The surface that the binder covers combines a helix presenting greasy side chains with strands and loops rich in positive charge. It belongs to a protein from Planctomycetota annotated as a cell division inhibitor, and the chain shown may be only one domain of it.

Target sequence: MDEMTIERAPGGYRLQAECIVPRPLAEVFDFFSAAANLERITPPLVQFHVVTPQPIVMRQGLLIDYKLRIHGLPIKWQSEITAWEPQRRFVDEQRRGPYKFWRHEHLFEPCDGGTRVIDEVHYGVPGGRLIHWLAVGRDVRRIFAYRQAKLKELFA

The target's helix offers Arg129, Leu130, Ile131, Trp133 and Leu134. Around it lie the basic residues Arg8, Lys76, Arg95, Arg96 and Lys100, and two loops, Gly97 to Tyr99 and Val125 to Gly128. Nothing here has been made or tested in a laboratory: structures and binding effects alike are computed predictions.

Starting design: NSILLSKDELDEVLDDFREIYKDHPEYQDSLEELESIIDEIKEAQKDDEGEDKLYAVARKVMMKYMRKNGRKFLIALYDYSMNNQ

Here is the predicted structure of the unmutated complex.
Amino acid sequence: MDEMTIERAPGGYRLQAECIVPRPLAEVFDFFSAAANLERITPPLVQFHVVTPQPIVMRQGLLIDYKLRIHGLPIKWQSEITAWEPQRRFVDEQRRGPYKFWRHEHLFEPCDGGTRVIDEVHYGVPGGRLIHWLAVGRDVRRIFAYRQAKLKELFA
Amino acid sequence: NSILLSKDELDEVLDDFREIYKDHPEYQDSLEELESIIDEIKEAQKDDEGEDKLYAVARKVMMKYMRKNGRKFLIALYDYSMNNQ
Repeated sequence: MDEMTIERAPGGYRLQAECIVPRPLAEVFDFFSAAANLERITPPLVQFHVVTPQPIVMRQGLLIDYKLRIHGLPIKWQSEITAWEPQRRFVDEQRRGPYKFWRHEHLFEPCDGGTRVIDEVHYGVPGGRLIHWLAVGRDVRRIFAYRQAKLKELFA
Repeated sequence: NSILLSKDELDEVLDDFREIYKDHPEYQDSLEELESIIDEIKEAQKDDEGEDKLYAVARKVMMKYMRKNGRKFLIALYDYSMNNQ
């Protein structure tokens, strides 16, 4: 069973999650380098859709636009790829969206059994600790749990 | 999962909602309702019956607020996020 933690951090929270995918690093990283694949690992109820026209060439400075729904309300989200290090690491940061801030670091490491996929997210929530406790913390956990389960399914 | 919120943390909730609702005068009743709910949570924290009861009270009153006002909050949050990044 893979571990996932959410802890308080300056201005908000830090999520840390990791899992092992039984495939070589290059194969696993290439999956993430195609932005449309994010749709395949996001819970269907979110109706997550990459709006930025294809083809998308991942690089530092790239802006990616998404659409999703929360309780029937359409939400637009824009992220920027702020770091792009092929076969090792990338970072996306919210430029427009519902969080006070959102910085998602993705790390990829070879290991016995395949590739270790590490997610580290620093984020801030409007309404702070109360709103996070009430709903947002659970929602973020569910999103990343689905992501990990789906990665293992896709690469099994 | 127990939560104890300091007075400063509860005031931060109000400050965030005031900021999000600032351009939505039609939602001022919803903001005033939240102010009353925060007062209710503050009073419940004075009751020394334990964290589980505090958790249940805070969850109950906030879930009721969000059931009634959640769409207004999300609309205001969306507008706020588009203007303030």

This 85-residue minibinder is the first template. Its Ile3 and Leu5, on strand 1, pack on the target's Arg129. On helix 1, Glu9 pairs with the target's Arg8 and Arg129, Glu12 and Asp16 pair with Lys100, and Val13 and Phe17 meet Leu130 and Ile131. Helix 3 adds Arg59, Met62 and Met63 against the target's helix, and Leu77 and Tyr78 against its loops and strands. Each mutant is compared with the current template and replaces it only if predicted to be better.

The first mutant carries I3Y + M62I + S81Y. Summary for the trio: a predicted setback, so the template stays. In the template, the binder's Ile3 packs on the target's Arg129 and Trp133, Met62 on Leu130 and Leu134, and Ser81 sits close to Gly97 with little contact. The mutant's modelled placement is too uncertain to read new contacts from, and the three effects cannot be separated.

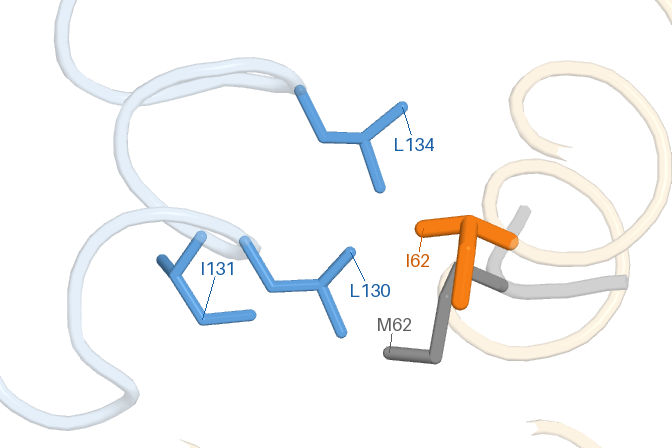
M62I, with the old side chain gray, the new one orange, and the target's Leu130, Ile131 and Leu134 blue. Here and below, any dashes link polar atoms that lie close in one sampled model; the text follows the consensus of the predictions, so the two can differ.

The next mutant is S81L alone, near the end of helix 3. Checked in silico, it looks like a binder downgrade, and the template is kept. Ser81 only grazes the target's Gly97, and with leucine the model finds no dependable placement. A likely reason is size: a bulky, greasy side chain may not fit where a small polar one does.

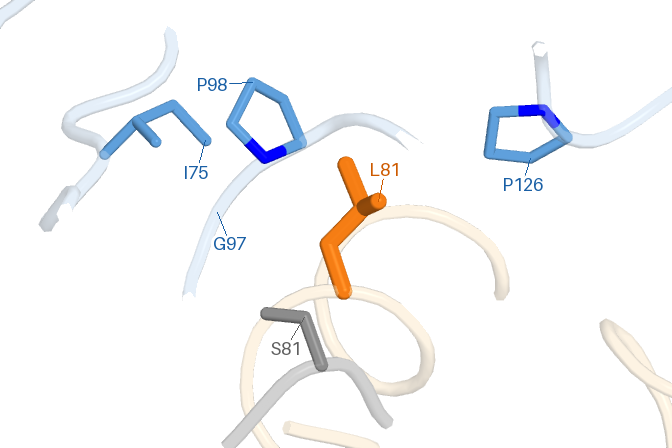
S81L beside the target's Ile75, Gly97, Pro98 and Pro126.

Next comes E9Y + Y55F. Should the pair be adopted, the target is predicted to be held more weakly; the template stands. Glu9 on helix 1 forms salt bridges with the target's Arg8 and Arg129, while Tyr55 on strand 2 packs on Trp133. Tyrosine at 9 has no negative charge to offer those arginines, a plausible cost, but the mutant's pose is unreliable and the pair does not say which substitution matters.

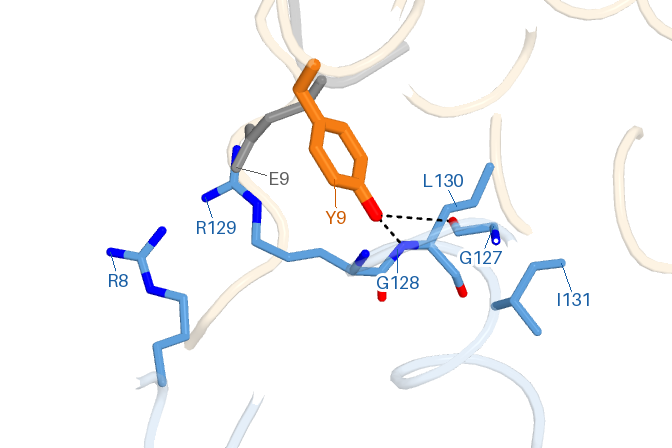
E9Y near the target's Arg8, Gly127, Gly128, Arg129, Leu130 and Ile131.

Another mutant joins R59L + Q85E. Once both are introduced, the binder becomes, by prediction, a weaker one, and the template is unchanged. Arg59 on helix 3 packs on the target's Trp133, though it also sits near the like-charged Arg138. Gln85, at the chain's end, lightly touches Arg95. A glutamate there might be expected to suit an arginine, yet no benefit shows in this pair, and no trustworthy new contacts explain why.

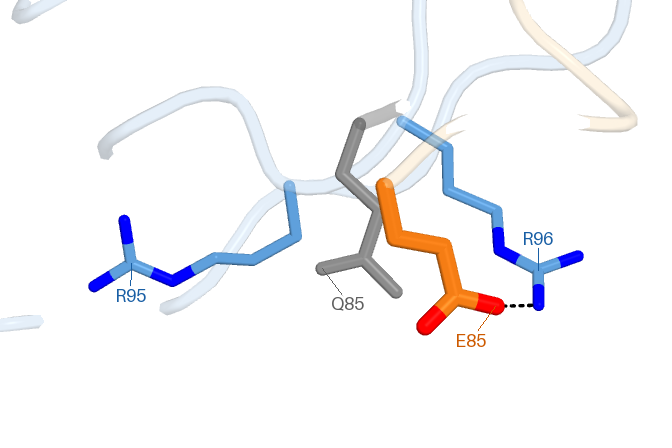
Q85E near the target's Arg95 and Arg96.

Y55F now appears by itself. Summary for Y55F: a neutral change, as predicted, so the template remains. The packing of residue 55 on the target's Trp133 thins to a light touch, but at no predicted cost. Phenylalanine keeps the aromatic ring and loses only the hydroxyl, which therefore seems dispensable. Since E9Y + Y55F does worse on this same template, suspicion there shifts towards E9Y.

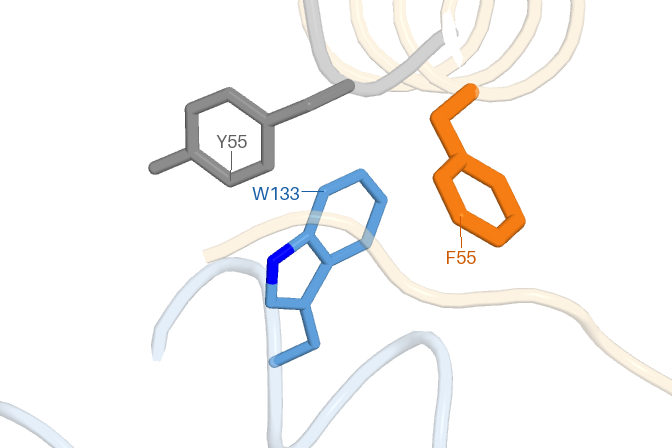
Y55F beside the target's Trp133.

The next mutant combines S81I + Q85E. Checked in silico, it looks like a binder downgrade, and the template holds. Ser81 and Gln85 make only slight contact with the target's Gly97 and Arg95, and the mutant's placement is again uncertain. Isoleucine, like leucine, is bulky and greasy, which may be the trouble at 81, but Q85E could contribute.

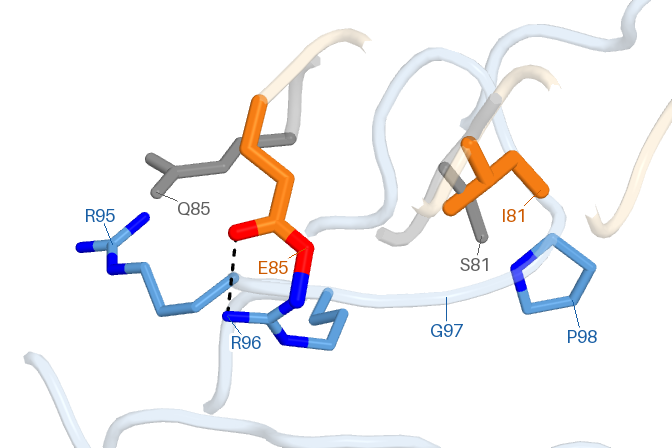
Q85E and S81I near the target's Arg95, Arg96, Gly97 and Pro98.

Two helix 3 substitutions follow, R71K + Y78M. Should they be adopted, the target is predicted to be held much more tightly; this mutant becomes the template. Tyr78 packs on the target's Ile75 and Lys76; Met78 keeps both and reaches Gly97 and Pro98. Residue 71 shifts its light touch from His71 to Leu73. Elsewhere, the binder's Leu74 packs on Ile70 and Leu73, and Ser81's side chain hydrogen-bonds to Gly97's backbone. Methionine's flexible, nonpolar chain may fit better here than a rigid ring, though R71K shares the credit.

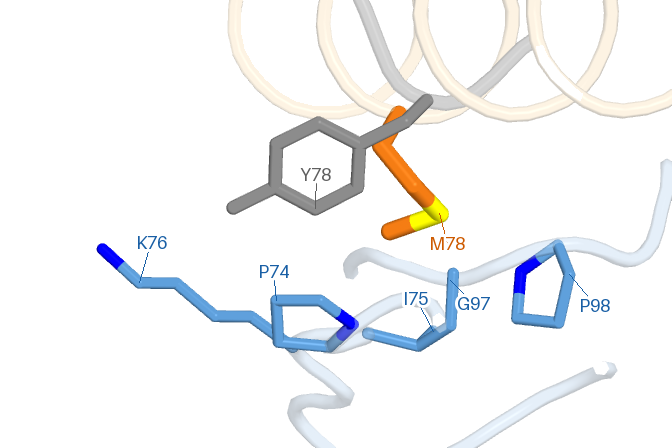
Y78M against the target's Pro74, Ile75, Lys76, Gly97 and Pro98.

V13N + M78Y comes next, returning tyrosine to 78. Once they are introduced, the binder becomes a far weaker one, by prediction, and the template stays. Val13 on helix 1 packs on the target's Gly127 and Leu130; Asn13 instead hydrogen-bonds to Arg129's backbone. Tyr78 bonds to Lys76's backbone but loses Gly97 and Pro98, and Glu12's salt bridge with Lys100 disappears. Replacing a greasy contact with a polar one may hurt at 13, but the two substitutions are not separated.

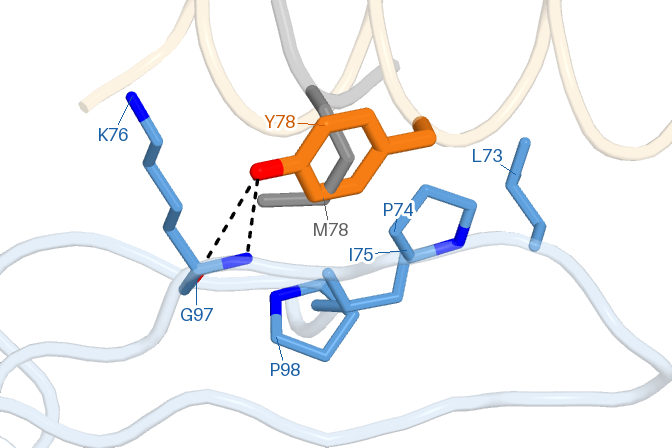
M78Y against the target's Leu73, Pro74, Ile75, Lys76, Gly97 and Pro98.

The next mutant is N1Y + E9Y + L74I. Summary for the three: a large predicted setback, with the template retained. Asn1's backbone hydrogen-bonds to the target's Trp133, Glu9 pairs with Arg8 and Arg129, and Leu74 packs on Ile70 and Leu73. None of the replacements has a dependable modelled position. Losing the charge at 9 is again a plausible part of the cost, but not a proven one.

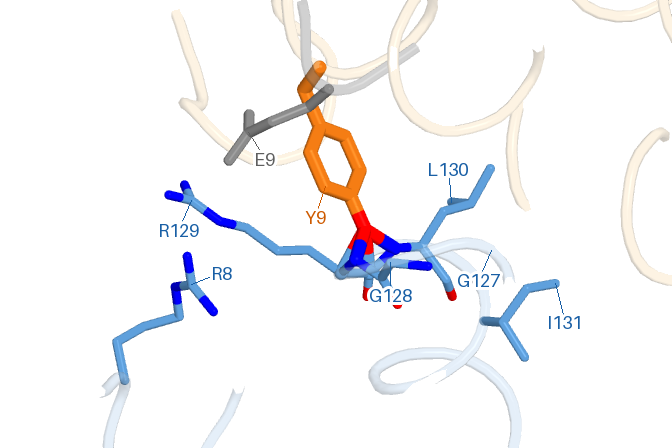
E9Y, in its second appearance, near the target's Arg8, Gly127, Gly128, Arg129, Leu130 and Ile131.

V13Q + A58K places longer, polar side chains on helix 1 and strand 2. Checked in silico, it looks like a severe binder downgrade, so the template remains. Gln13 keeps the target's Leu130 but not Gly127, and Lys58 packs on Trp133, which Ala58 scarcely reaches. The whole pose shifts, however, and Glu12 and Asp16 both lose their salt bridges with Lys100. Those lost charge pairs probably matter, whichever substitution causes the shift.

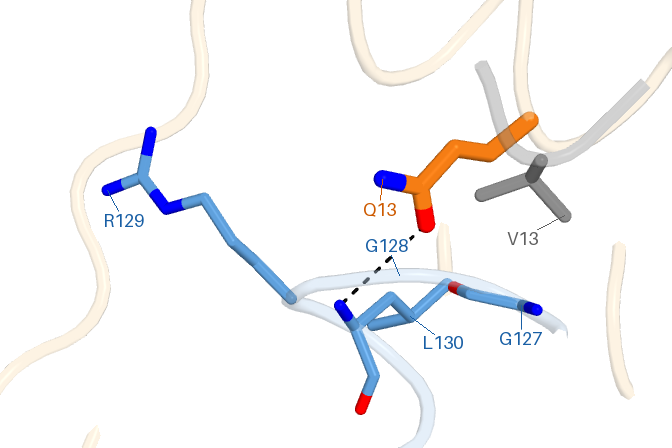
V13Q near the target's Gly127, Gly128, Arg129 and Leu130.

A58L stands alone. Should it be adopted, the target is predicted to be held more tightly, and the mutant becomes the template. Ala58 has only a marginal contact with the target's Trp133; Leu58 packs on it. Arg59 also hydrogen-bonds to Trp133's backbone, Phe73 packs on Pro126, and Met82 on Arg96. The simplest inference is that a larger nonpolar side chain covers more of the tryptophan.

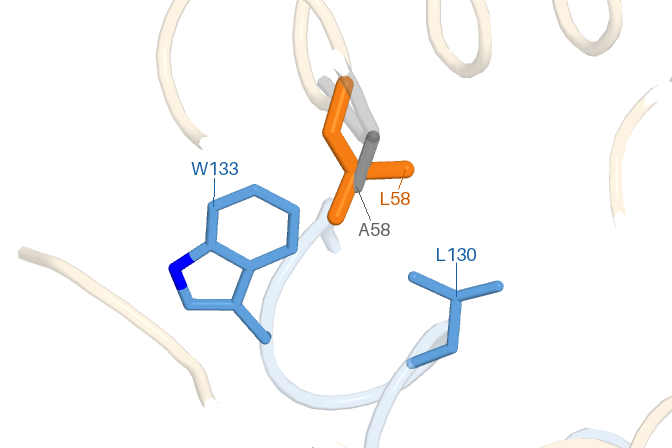
A58L beside the target's Leu130 and Trp133.

Three helix 3 substitutions come together in N69H + M78N + N84Y. Once they are introduced, the binder becomes a tighter one, by prediction, and this mutant is the new template. Residues 69 and 84 have no steady target contact before or after. Asn78 gives up Lys76's side chain, Gly97 and Pro98, but packs on Ile75 and hydrogen-bonds to Lys76's backbone. Met82 adds packing on Lys76 and a bond from its own backbone to Arg96. The bond at 78 cannot be the whole reason, since Tyr78 makes one too in a much weaker mutant.

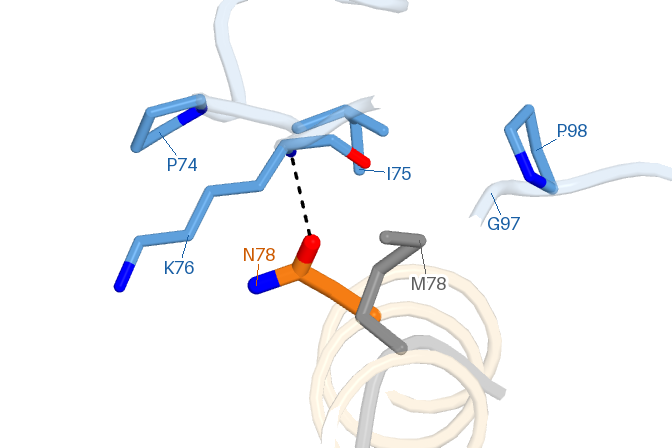
M78N near the target's Pro74, Ile75, Lys76, Gly97 and Pro98.

R59K + M62F is next. Summary for the pair: a predicted setback, leaving the template in place. Lys59 still packs on the target's Trp133, and Phe62 on Leu130 and Leu134. The listed loss is the bond from Asn1's backbone to Trp133. These contacts do not clearly explain the result.

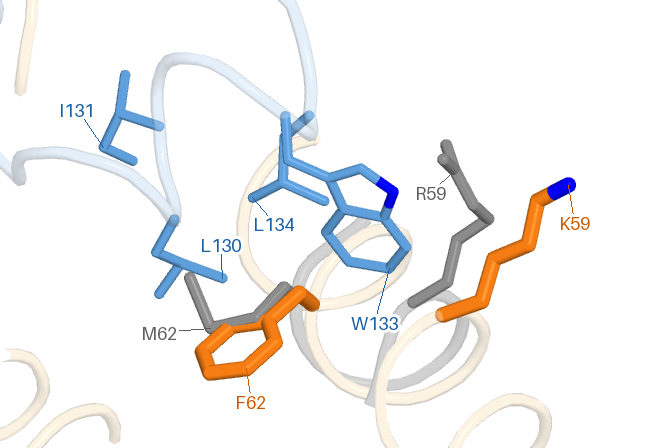
M62F and R59K against the target's Leu130, Ile131, Trp133 and Leu134.

D16G + Y55F follows. Checked in silico, it looks like a severe binder downgrade, and the template stays. Asp16 forms a salt bridge with the target's Lys100, packs on Pro126 and Gly127, and hydrogen-bonds through its side chain to Gly127's backbone. Glycine has no side chain to do any of this. Y55F is neutral alone on an earlier template, so D16G is the likelier culprit, though the mutant's pose is uncertain.

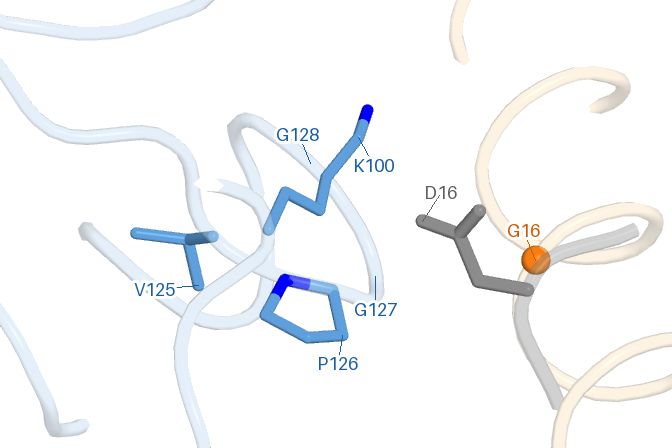
D16G near the target's Lys100, Val125, Pro126, Gly127 and Gly128.

The next mutant is N1Q. Should it be adopted, the target is predicted to be held equally tightly, so the template is not replaced. Residue 1 keeps its hydrogen bond to the target's Trp133. That bond comes from the binder's backbone, which probably explains why the side chain can change freely.

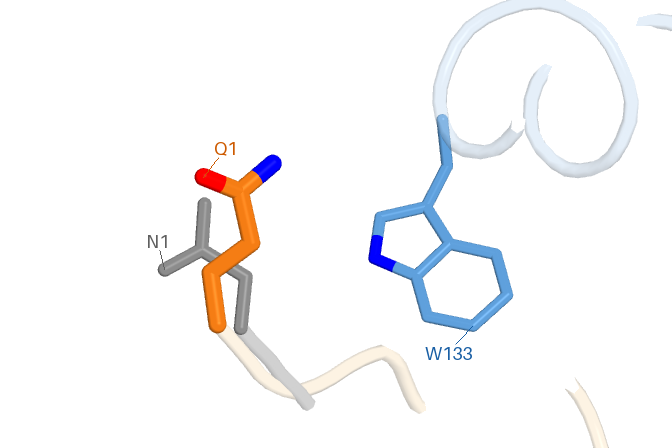
N1Q beside the target's Trp133.

D15N + L58D is a pair on helix 1 and strand 2. Once it is introduced, the binder becomes a tighter one, by prediction, and the template is updated. Residue 15 has no steady target contact either way. Leu58 packs on the target's Leu130 and Trp133, while Asp58 barely reaches Trp133, and Asn1's backbone bond is lost. The contacts therefore do not explain the gain. Negative charge near a basic surface may help, but that is a guess.

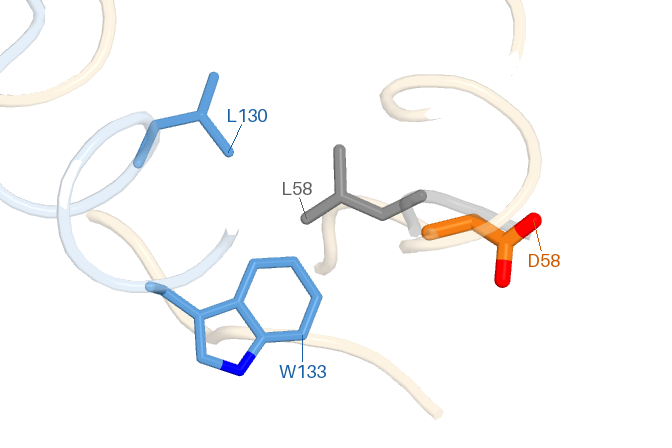
L58D beside the target's Leu130 and Trp133.

I3D + E12Q + L74W comes next. Summary for the trio: a large predicted setback, and the template is kept. Asp3 gains a salt bridge with the target's Arg129 but packs only on Trp133. Gln12, without a charge, loses the salt bridge with Lys100, and Trp74 trades Ile70 and Leu73 for His71 and Ile131. The lost charge pair is a reasonable suspect, but not an isolated one.

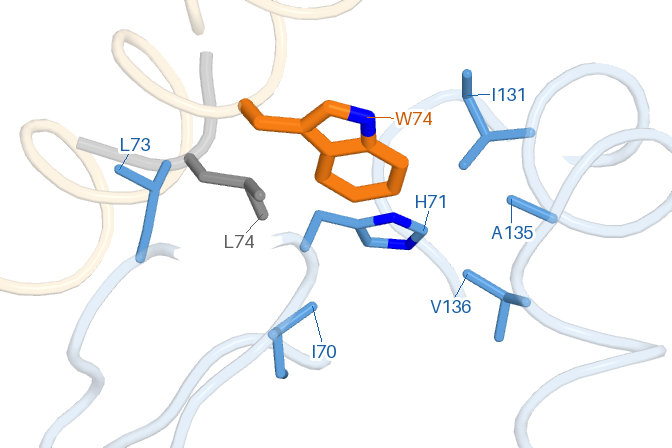
L74W near the target's Ile70, His71, Leu73, Ile131, Ala135 and Val136.

E9H is a single substitution on helix 1. Checked in silico, it looks like a wash, so the template stays. His9 still packs on the target's Arg129 but loses the salt bridges with Arg8 and Arg129, and Leu4's backbone bond to Arg129 goes too. The contacts do not show why these losses cost nothing; the remaining packing may be enough.

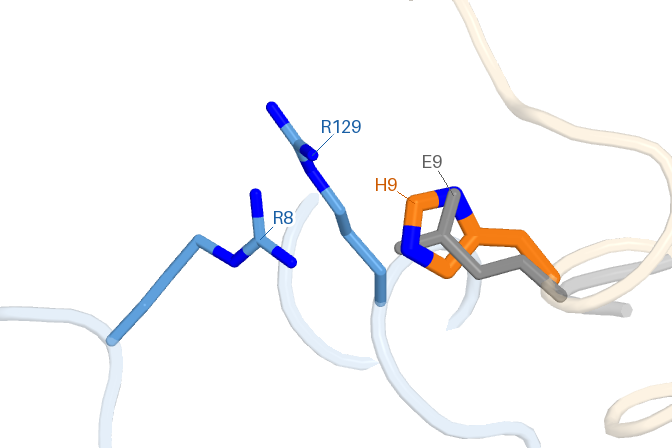
E9H beside the target's Arg8 and Arg129.

The best design overall is thus the D15N + L58D mutant, which also carries N69H, R71K, Y78N and N84Y relative to the start. It is predicted to bind far better than the starting design, with a confidently modelled interface.

Final design: NSILLSKDELDEVLNDFREIYKDHPEYQDSLEELESIIDEIKEAQKDDEGEDKLYAVDRKVMMKYMRKHGKKFLIALNDYSMNYQ

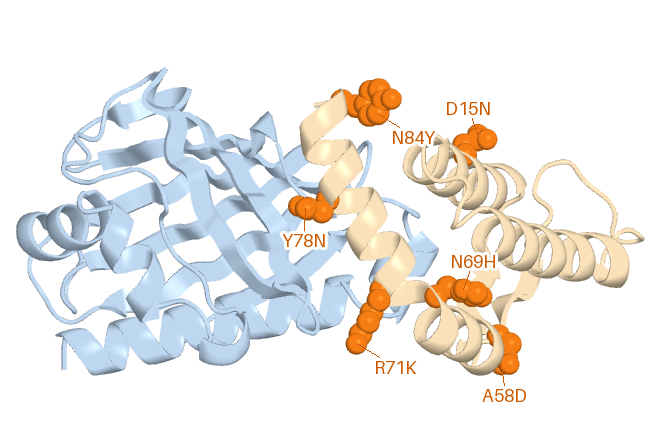
The whole final complex, target pale blue and binder pale orange, with the side chains that differ from the start shown as orange spheres.

For this target, the predictions favor a binder that matches grease with grease and basic residues with acids. Ile3, Leu5, Val13, Phe17, Met62 and Met63 cover the target's helix; polar replacements at 13 appear only in much weaker mutants, always with company. Glu12 and Asp16 should keep their negative charge facing Lys100, with the case for Asp16 the stronger. Position 9 is subtler: histidine matches glutamate, while tyrosine appears only in losing combinations.

On helix 3, position 81 favors a small polar serine beside Gly97; leucine is worse alone, and isoleucine and tyrosine fare badly in combinations. Position 78 seems to prefer methionine or asparagine to tyrosine, although partners blur each comparison. Leu74 and Arg59 are best left alone, since every mutant changing them is weaker, again never in isolation. At 58, leucine clearly beats alanine, and aspartate does better still alongside D15N, for reasons the contacts leave open. Positions 1 and 55 tolerate close relatives. Above all, avoid bulky grease at 81 and the loss of the acids that face Lys100.